# Side-chain swaps in a minibinder against an Enterococcus Panacea domain protein

Our target is the antitoxin SocA-like Panacea domain-containing protein from Enterococcus.

Target sequence: MHKPKDVAKWFVANTDVASGSQITPLKIQKLLYYAQAWYLAIYNEPLMDTEFEAWAHGPVVPEVYHGLSDFKYNPVSISAEYFSDAEEVSCEQEVDLLQQIMDIYGIYDGKYLEKLTHQEDPWIQTRGDLPPEARCNEVISREVMKDFYRNMQGE

Starting binder: QVKLTIIEQYLWAYLSRKIKKKYGDLELTPEAFARLIESNLFPDNVFDANDENEDHREANRAFLKRAMQ

The two are predicted to dock like this:
Amino acid sequence: MHKPKDVAKWFVANTDVASGSQITPLKIQKLLYYAQAWYLAIYNEPLMDTEFEAWAHGPVVPEVYHGLSDFKYNPVSISAEYFSDAEEVSCEQEVDLLQQIMDIYGIYDGKYLEKLTHQEDPWIQTRGDLPPEARCNEVISREVMKDFYRNMQGE
Amino acid sequence: QVKLTIIEQYLWAYLSRKIKKKYGDLELTPEAFARLIESNLFPDNVFDANDENEDHREANRAFLKRAMQ
Repeated sequence: MHKPKDVAKWFVANTDVASGSQITPLKIQKLLYYAQAWYLAIYNEPLMDTEFEAWAHGPVVPEVYHGLSDFKYNPVSISAEYFSDAEEVSCEQEVDLLQQIMDIYGIYDGKYLEKLTHQEDPWIQTRGDLPPEARCNEVISREVMKDFYRNMQGE
Repeated sequence: QVKLTIIEQYLWAYLSRKIKKKYGDLELTPEAFARLIESNLFPDNVFDANDENEDHREANRAFLKRAMQ
């Protein structure tokens, strides 16, 4: 089980900037969310030792938000001080899932991915009756995440 | 020919059920999918057919192409 910064560094390191792809703090948060959610759904265990909160802009790991806050809306550098103590993700099963996440979601920008999470039960249910712009620190249940994406197969 | 990955299989199954729920037992040909995307009749959960970003629209079409093979 990894720290969220380990996986975040993996996504930054594996974003092809030469192709015009960019990875912002918002996009990192959504890629982390989908990595955790799909790892739960497929392997029935968490990839990261962290929780996601249902913020107005979609699921967020607060530690990563604060660690990358200086970038604001700009592309995150692999040389960011926040990543200096990040550990490598080298397990074949984990890397295979991260590559699938990058292949499927990595071609979309963070704003697109935010809108996608707003249409999915884990974020919606955790928000409850809150207005779309309201602040919310409620934790998105791992069971709700696992069940939503697992049920896409049509159990 | 590239087969769908595990996650793509889940997404395709989900998309297919949403389409069947909305439009009945529609034959899912590539032409039918193209019309659904262009008409914004796609379910509200996987793709945004009205997305202004051309790269996103190309990505959606590429996924559909893989799924139909």

Every structure and outcome here comes from computation, with nothing measured in a lab.

## p.Ile7Trp

In the p.Ile7Trp variant, the binder's predicted hold on the target is far weaker than that of the starting design, our current lead. Binder Ile7, in helix 1, nestles among the target's Trp38, Ile42, Gln100, Ile101 and Ile104, and its backbone hydrogen-bonds to Gln100. With tryptophan, the binder has no reliable placement. The double ring is probably too bulky for this largely hydrophobic pocket.

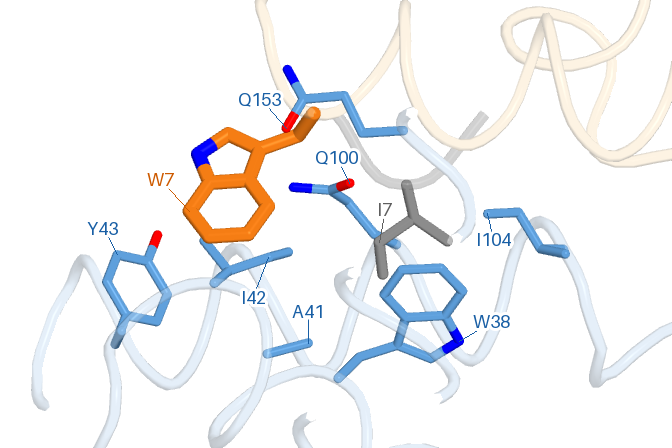
Here p.Ile7Trp is laid onto the lead's pose, with the old side chain gray, the new one orange, and target residues including Trp38, Ile42 and Ile104 blue. These views use one predicted model apiece and draw its polar contacts as dashes; the text follows the consensus of the predictions, so the two can differ.

## p.Tyr10Thr

For the p.Tyr10Thr variant, the predicted affinity declines. One turn along helix 1, binder Tyr10 lies against the target's Trp38, Tyr149, Arg150, Met152 and Gln153, and hydrogen-bonds to Gln153. The candidate's pose is uncertain, but threonine is likely too short to span that surface. We keep tyrosine.

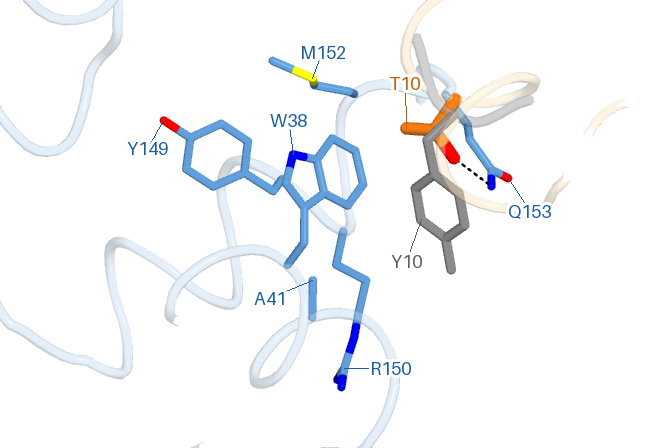
The p.Tyr10Thr swap appears with target Trp38, Tyr149, Arg150, Met152 and Gln153.

## p.Ile7Ala + p.Asn60Asp

With p.Ile7Ala + p.Asn60Asp in place, the binder is predicted to fall far short of the current lead. Alanine would leave much of the pocket around binder position 7 empty. In helix 4, aspartate puts a charge where binder Asn60 hydrogen-bonds to target Tyr108. No dependable complex emerges, and we cannot divide the blame between the swaps.

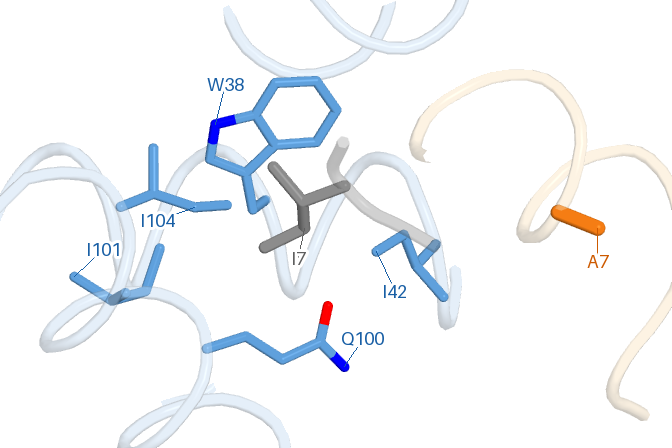
The p.Ile7Ala swap is overlaid on the lead's pose, among target Trp38, Ile42, Ile101 and Ile104.

## p.Glu8Val

With p.Glu8Val in place, modelled binding is weaker than for the current lead. Binder Glu8, in helix 1, rests against target Ile104, so a hydrophobic replacement might seem a natural match. Yet the valine candidate cannot be placed with confidence. One possible reason is that valine, which branches close to the backbone, suits a helix less well than glutamate.

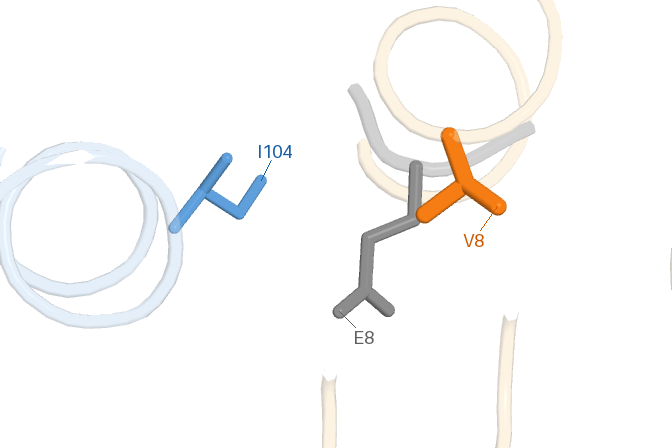
The p.Glu8Val swap is shown beside target Ile104.

## p.Tyr14Leu

In the p.Tyr14Leu variant, the binder's computed hold is much weaker. Binder Tyr14, further along helix 1, leans on target Met152, and their backbones share a hydrogen bond. Leucine leaves the docking unresolved. It is hydrophobic too, so the loss suggests that tyrosine's flat ring or longer reach matters here.

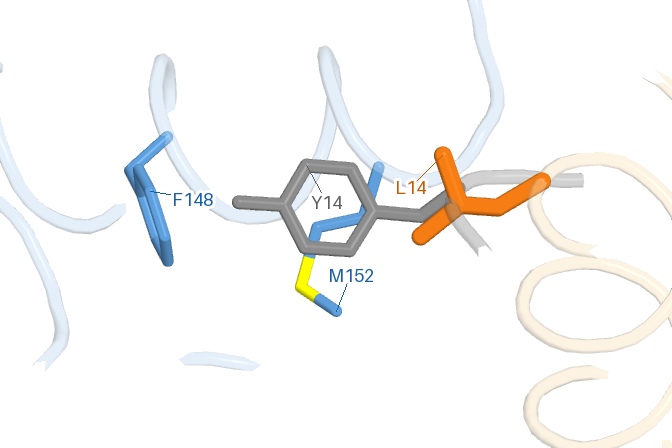
The p.Tyr14Leu swap is drawn with target Phe148 and Met152.

## p.Ile7Asn + p.Asp48Trp

For the p.Ile7Asn + p.Asp48Trp variant, the expected affinity drops sharply. Asparagine brings a polar amide to the greasy pocket that binder Ile7 fills. In helix 3, binder Asp48 touches target Tyr112, hydrogen-bonds to it through the backbone, and forms a salt bridge with target Lys115, which tryptophan cannot do. Either swap could hurt, and we have no trustworthy pose to inspect.

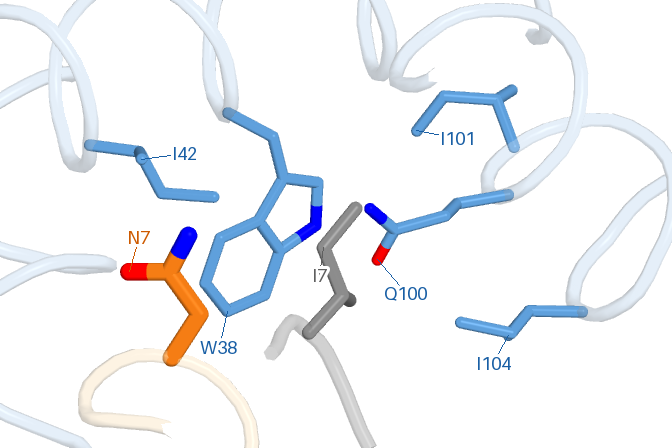
The p.Ile7Asn swap is superimposed on the lead's pose, near target Trp38, Ile42, Gln100 and Ile104.

## p.Tyr14Leu + p.Phe47Ala

With p.Tyr14Leu + p.Phe47Ala in place, the binder is predicted to trail the current lead badly. It again loses the ring that meets target Met152, and its position is uncertain. Binder Phe47, in helix 3, only grazes target Tyr108 and Tyr112 in the lead. Since p.Tyr14Leu is very costly alone, we learn little about the alanine.

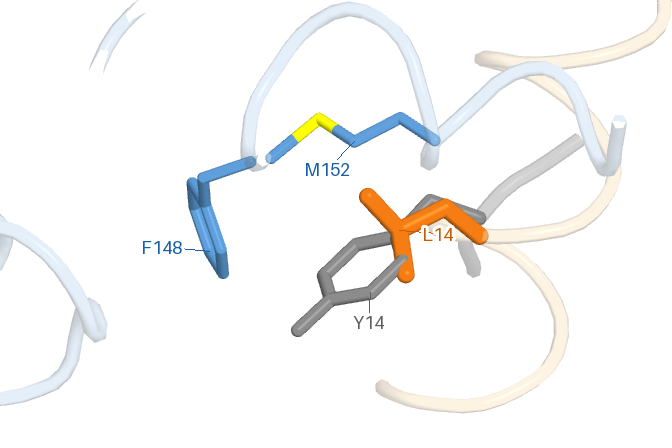
The p.Tyr14Leu swap is laid onto the lead's pose beside target Phe148 and Met152.

## p.Tyr10Asn

With p.Tyr10Asn in place, predicted binding is far weaker than for the current lead. Asparagine can make hydrogen bonds, as binder Tyr10 does with target Gln153, but it has no ring to lay against target Trp38 and Met152. As with threonine, no clear binding mode appears. A small polar group seems a poor substitute for the aromatic surface.

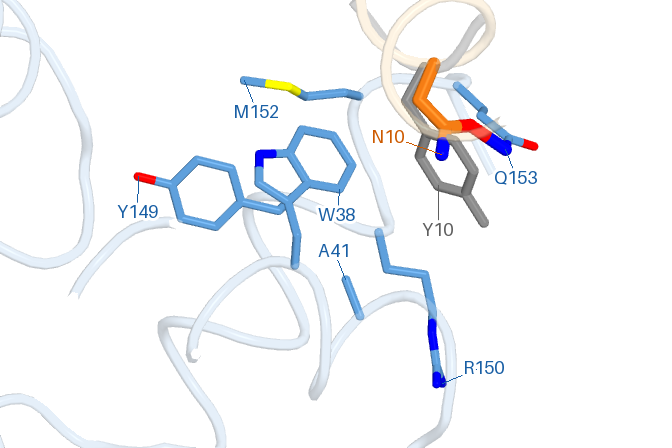
The p.Tyr10Asn swap is shown with target Trp38, Tyr149, Met152 and Gln153.

## p.Ile7Phe

In the p.Ile7Phe variant, the binder's modelled grip is far weaker. Phenylalanine keeps binder position 7 hydrophobic, yet the candidate finds no convincing seat on the target. Together with the tryptophan result, this suggests that the pocket between target Trp38, Ile42 and Ile104 selects for shape, preferring a compact branched side chain to a rigid ring.

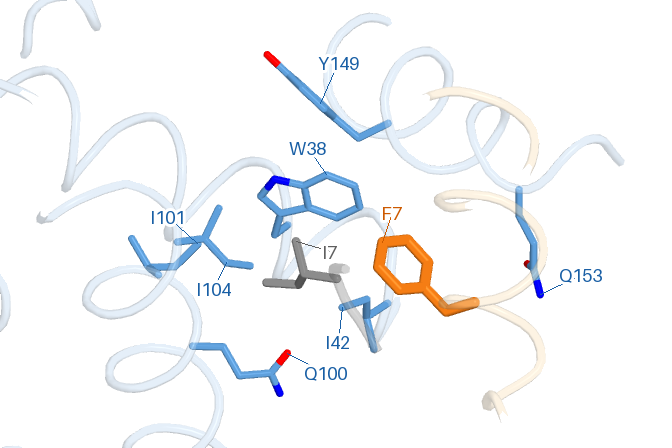
The p.Ile7Phe swap is overlaid on the lead's pose, among target Trp38, Ile42, Ile101 and Ile104.

## p.Ile6Gln + p.Arg17Leu

For the p.Ile6Gln + p.Arg17Leu variant, the computed affinity declines. Both swaps lie in helix 1, where binder Ile6 contacts target Ile42 and binder Arg17 hydrogen-bonds to the backbone of target Asn151 and Met152. Glutamine is less hydrophobic than isoleucine, and leucine's side chain cannot donate hydrogen bonds. The new contacts are uncertain, and either change may be responsible. The starting design remains our lead.

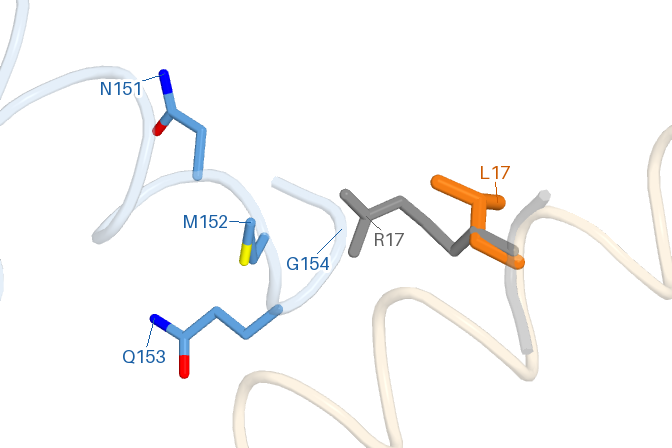
The p.Arg17Leu swap appears beside target Asn151, Met152, Gln153 and Gly154.

## p.Asp44Ala

With p.Asp44Ala in place, the binder is predicted to outperform the current lead. Binder Asp44, in helix 3, merely brushes target Gln119, whereas Ala44 makes a backbone hydrogen bond to target Tyr112. Nearby, binder Asn40 now meets target Ile107, and the backbone of binder Phe42 bonds to target Tyr108.

In exchange, binder Asp48 gives up its hydrogen bond to target Tyr112 and its salt bridge with target Lys115, and binder His56 no longer rests on target Tyr108. Perhaps a small, uncharged side chain lets helix 3 settle more comfortably against these tyrosines. We carry p.Asp44Ala forward.

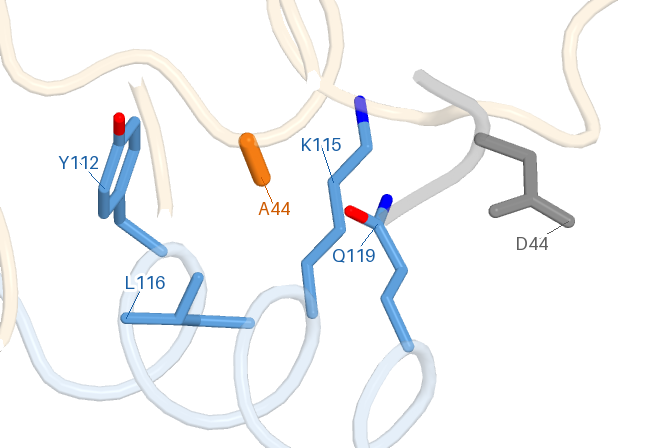
For p.Asp44Ala, the old binder is laid onto the new pose near target Tyr112, Lys115, Leu116 and Gln119.

## p.Ile7Gly + p.Tyr10Gln

With p.Ile7Gly + p.Tyr10Gln in place, expected binding is much weaker than for the current lead. Glycine removes the binder's pocket-filling side chain, and glutamine removes the ring lying against target Trp38, Arg150, Met152 and Gln153. The complex is no longer well defined. Both losses plausibly contribute, though this candidate cannot separate them.

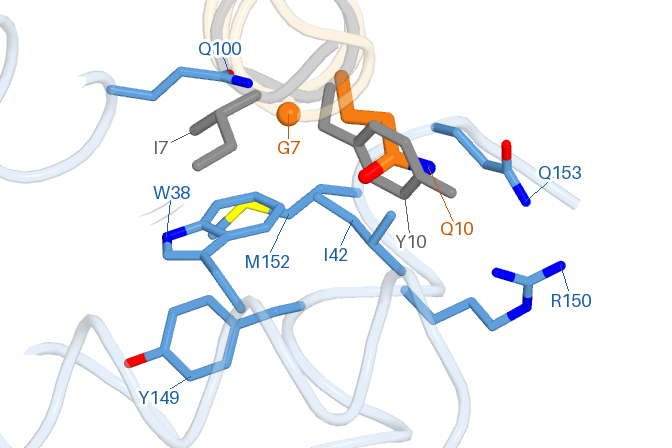
The swaps p.Ile7Gly + p.Tyr10Gln are overlaid on the lead's pose, with target Trp38, Ile42, Met152 and Gln153.

## p.Thr5Ser + p.Asn40Gly

In the p.Thr5Ser + p.Asn40Gly variant, the binder's predicted hold is stronger. Both positions sit in binder loops. Ser5 keeps a hydroxyl and, like threonine, touches and hydrogen-bonds to target Gln100. Binder Gly40 only skims target Ile107 and Tyr108, where asparagine sits against Ile107.

These contacts do not explain the gain. Glycine may allow an easier turn before helix 3, but neither swap is tested alone. Both join the current lead.

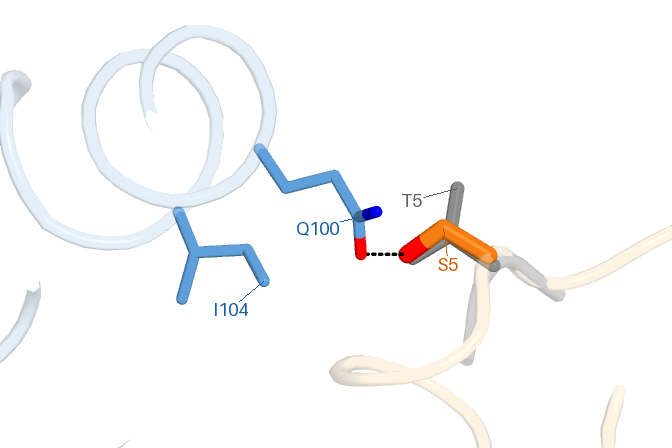
The p.Thr5Ser swap is drawn with target Gln100 and Ile104.

## p.Glu8His

For the p.Glu8His variant, the modelled affinity falls. Histidine at binder position 8 lies against target Ile104 just as glutamate does, so the contacts offer no explanation. Valine and histidine both remove a negative charge and are poorer helix formers, and either property might matter. Glutamate stays.

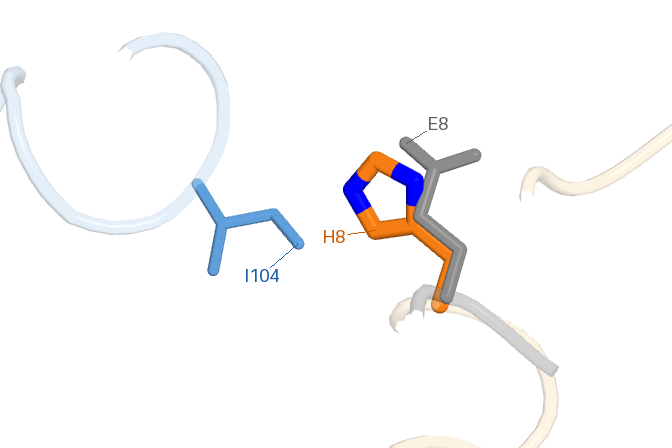
The p.Glu8His swap is shown next to target Ile104.

## p.Arg17Leu

With p.Arg17Leu in place, the binder is predicted to underperform the current lead by a wide margin. In this lead, binder Arg17 hydrogen-bonds to the backbone of target Met152 and lies against target Glu155, forming a salt bridge. Leucine makes no lasting contact, and binder Tyr10 also loses its hydrogen bond to target Gln153. With the swap now isolated, we can infer that arginine's reach and charged tip help secure the target's C-terminal end.

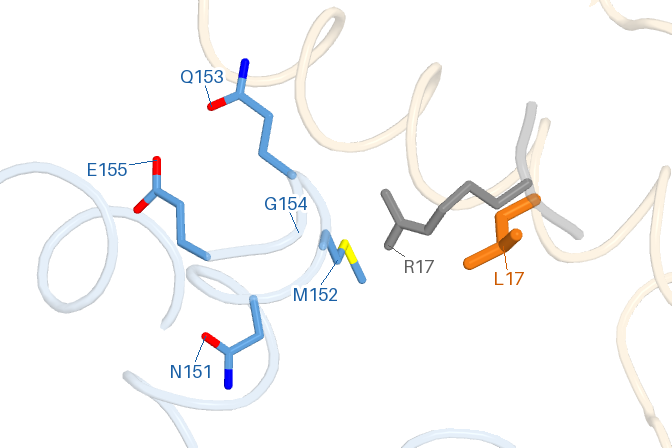
The p.Arg17Leu swap appears with target Asn151, Met152, Gln153 and Glu155.

## p.Pro43Leu

With p.Pro43Leu in place, predicted binding is far stronger than for the current lead. Binder Pro43, in helix 3, scarcely reaches target Tyr112. Leucine presses against target Tyr108, Tyr112 and Leu116, and its backbone hydrogen-bonds to Tyr108. Binder Gly40 gains a backbone bond to that same tyrosine, and binder Phe47 settles onto target Tyr112 and Lys115, although binder Phe42 loses a backbone bond to target Tyr112.

Leucine probably covers a hydrophobic patch that proline cannot, and it also supplies the backbone NH that proline lacks. We keep it.

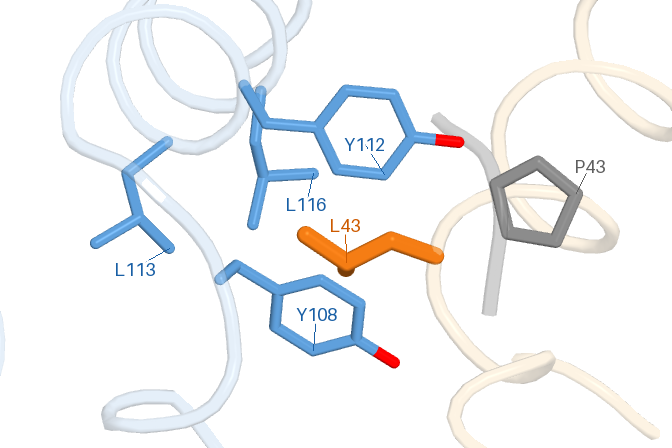
The p.Pro43Leu swap is shown among target Tyr108, Tyr112, Leu113 and Leu116.

## The design and its target

The best candidate overall carries p.Thr5Ser + p.Asn40Gly + p.Pro43Leu + p.Asp44Ala. It is predicted to bind far better than the starting design, with a confidently modelled interface.

Its sequence: QVKLSIIEQYLWAYLSRKIKKKYGDLELTPEAFARLIESGLFLANVFDANDENEDHREANRAFLKRAMQ

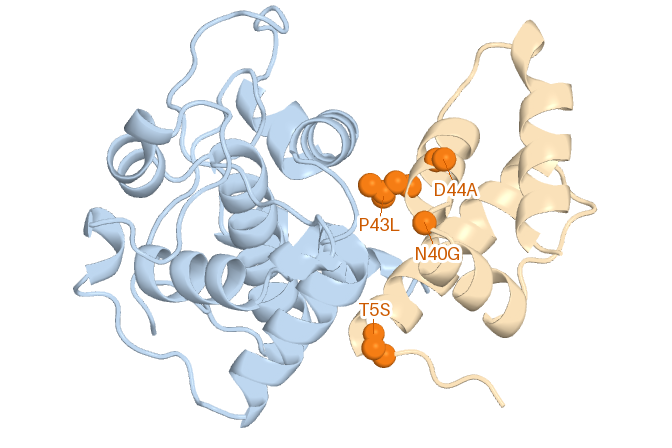
The whole complex shows the target in pale blue and the binder in pale orange, with side chains that differ from the start as orange spheres.

So what does this target want? Along binder helix 1, the predictions favor a compact, branched isoleucine at position 7, in the pocket lined by target Trp38, Ile42, Leu97, Ile101 and Ile104. They favor tyrosine rings at binder positions 10 and 14, around target Met152, and arginine at 17 to hydrogen-bond to the target's backbone. Glutamate is preferred at binder position 8, while a small hydroxyl side chain at 5 pairs with target Gln100.

Around binder helix 3, they favor a nonpolar face toward target Tyr108, Tyr112 and Leu116, with leucine at 43, alanine at 44 and phenylalanine packing alongside at 47. The backbones of binder Gly40, Phe42 and Leu43 supply hydrogen bonds to target Tyr108, while the salt bridge from binder Asp48 appears dispensable.

As for what to avoid in the binder, the predictions argue against rings at position 7, small polar residues at 10, leucine at 14 or 17, valine or histidine at 8, proline at 43 and aspartate at 44. Small or polar residues at 7 also look unfavorable, though we see them only alongside other swaps.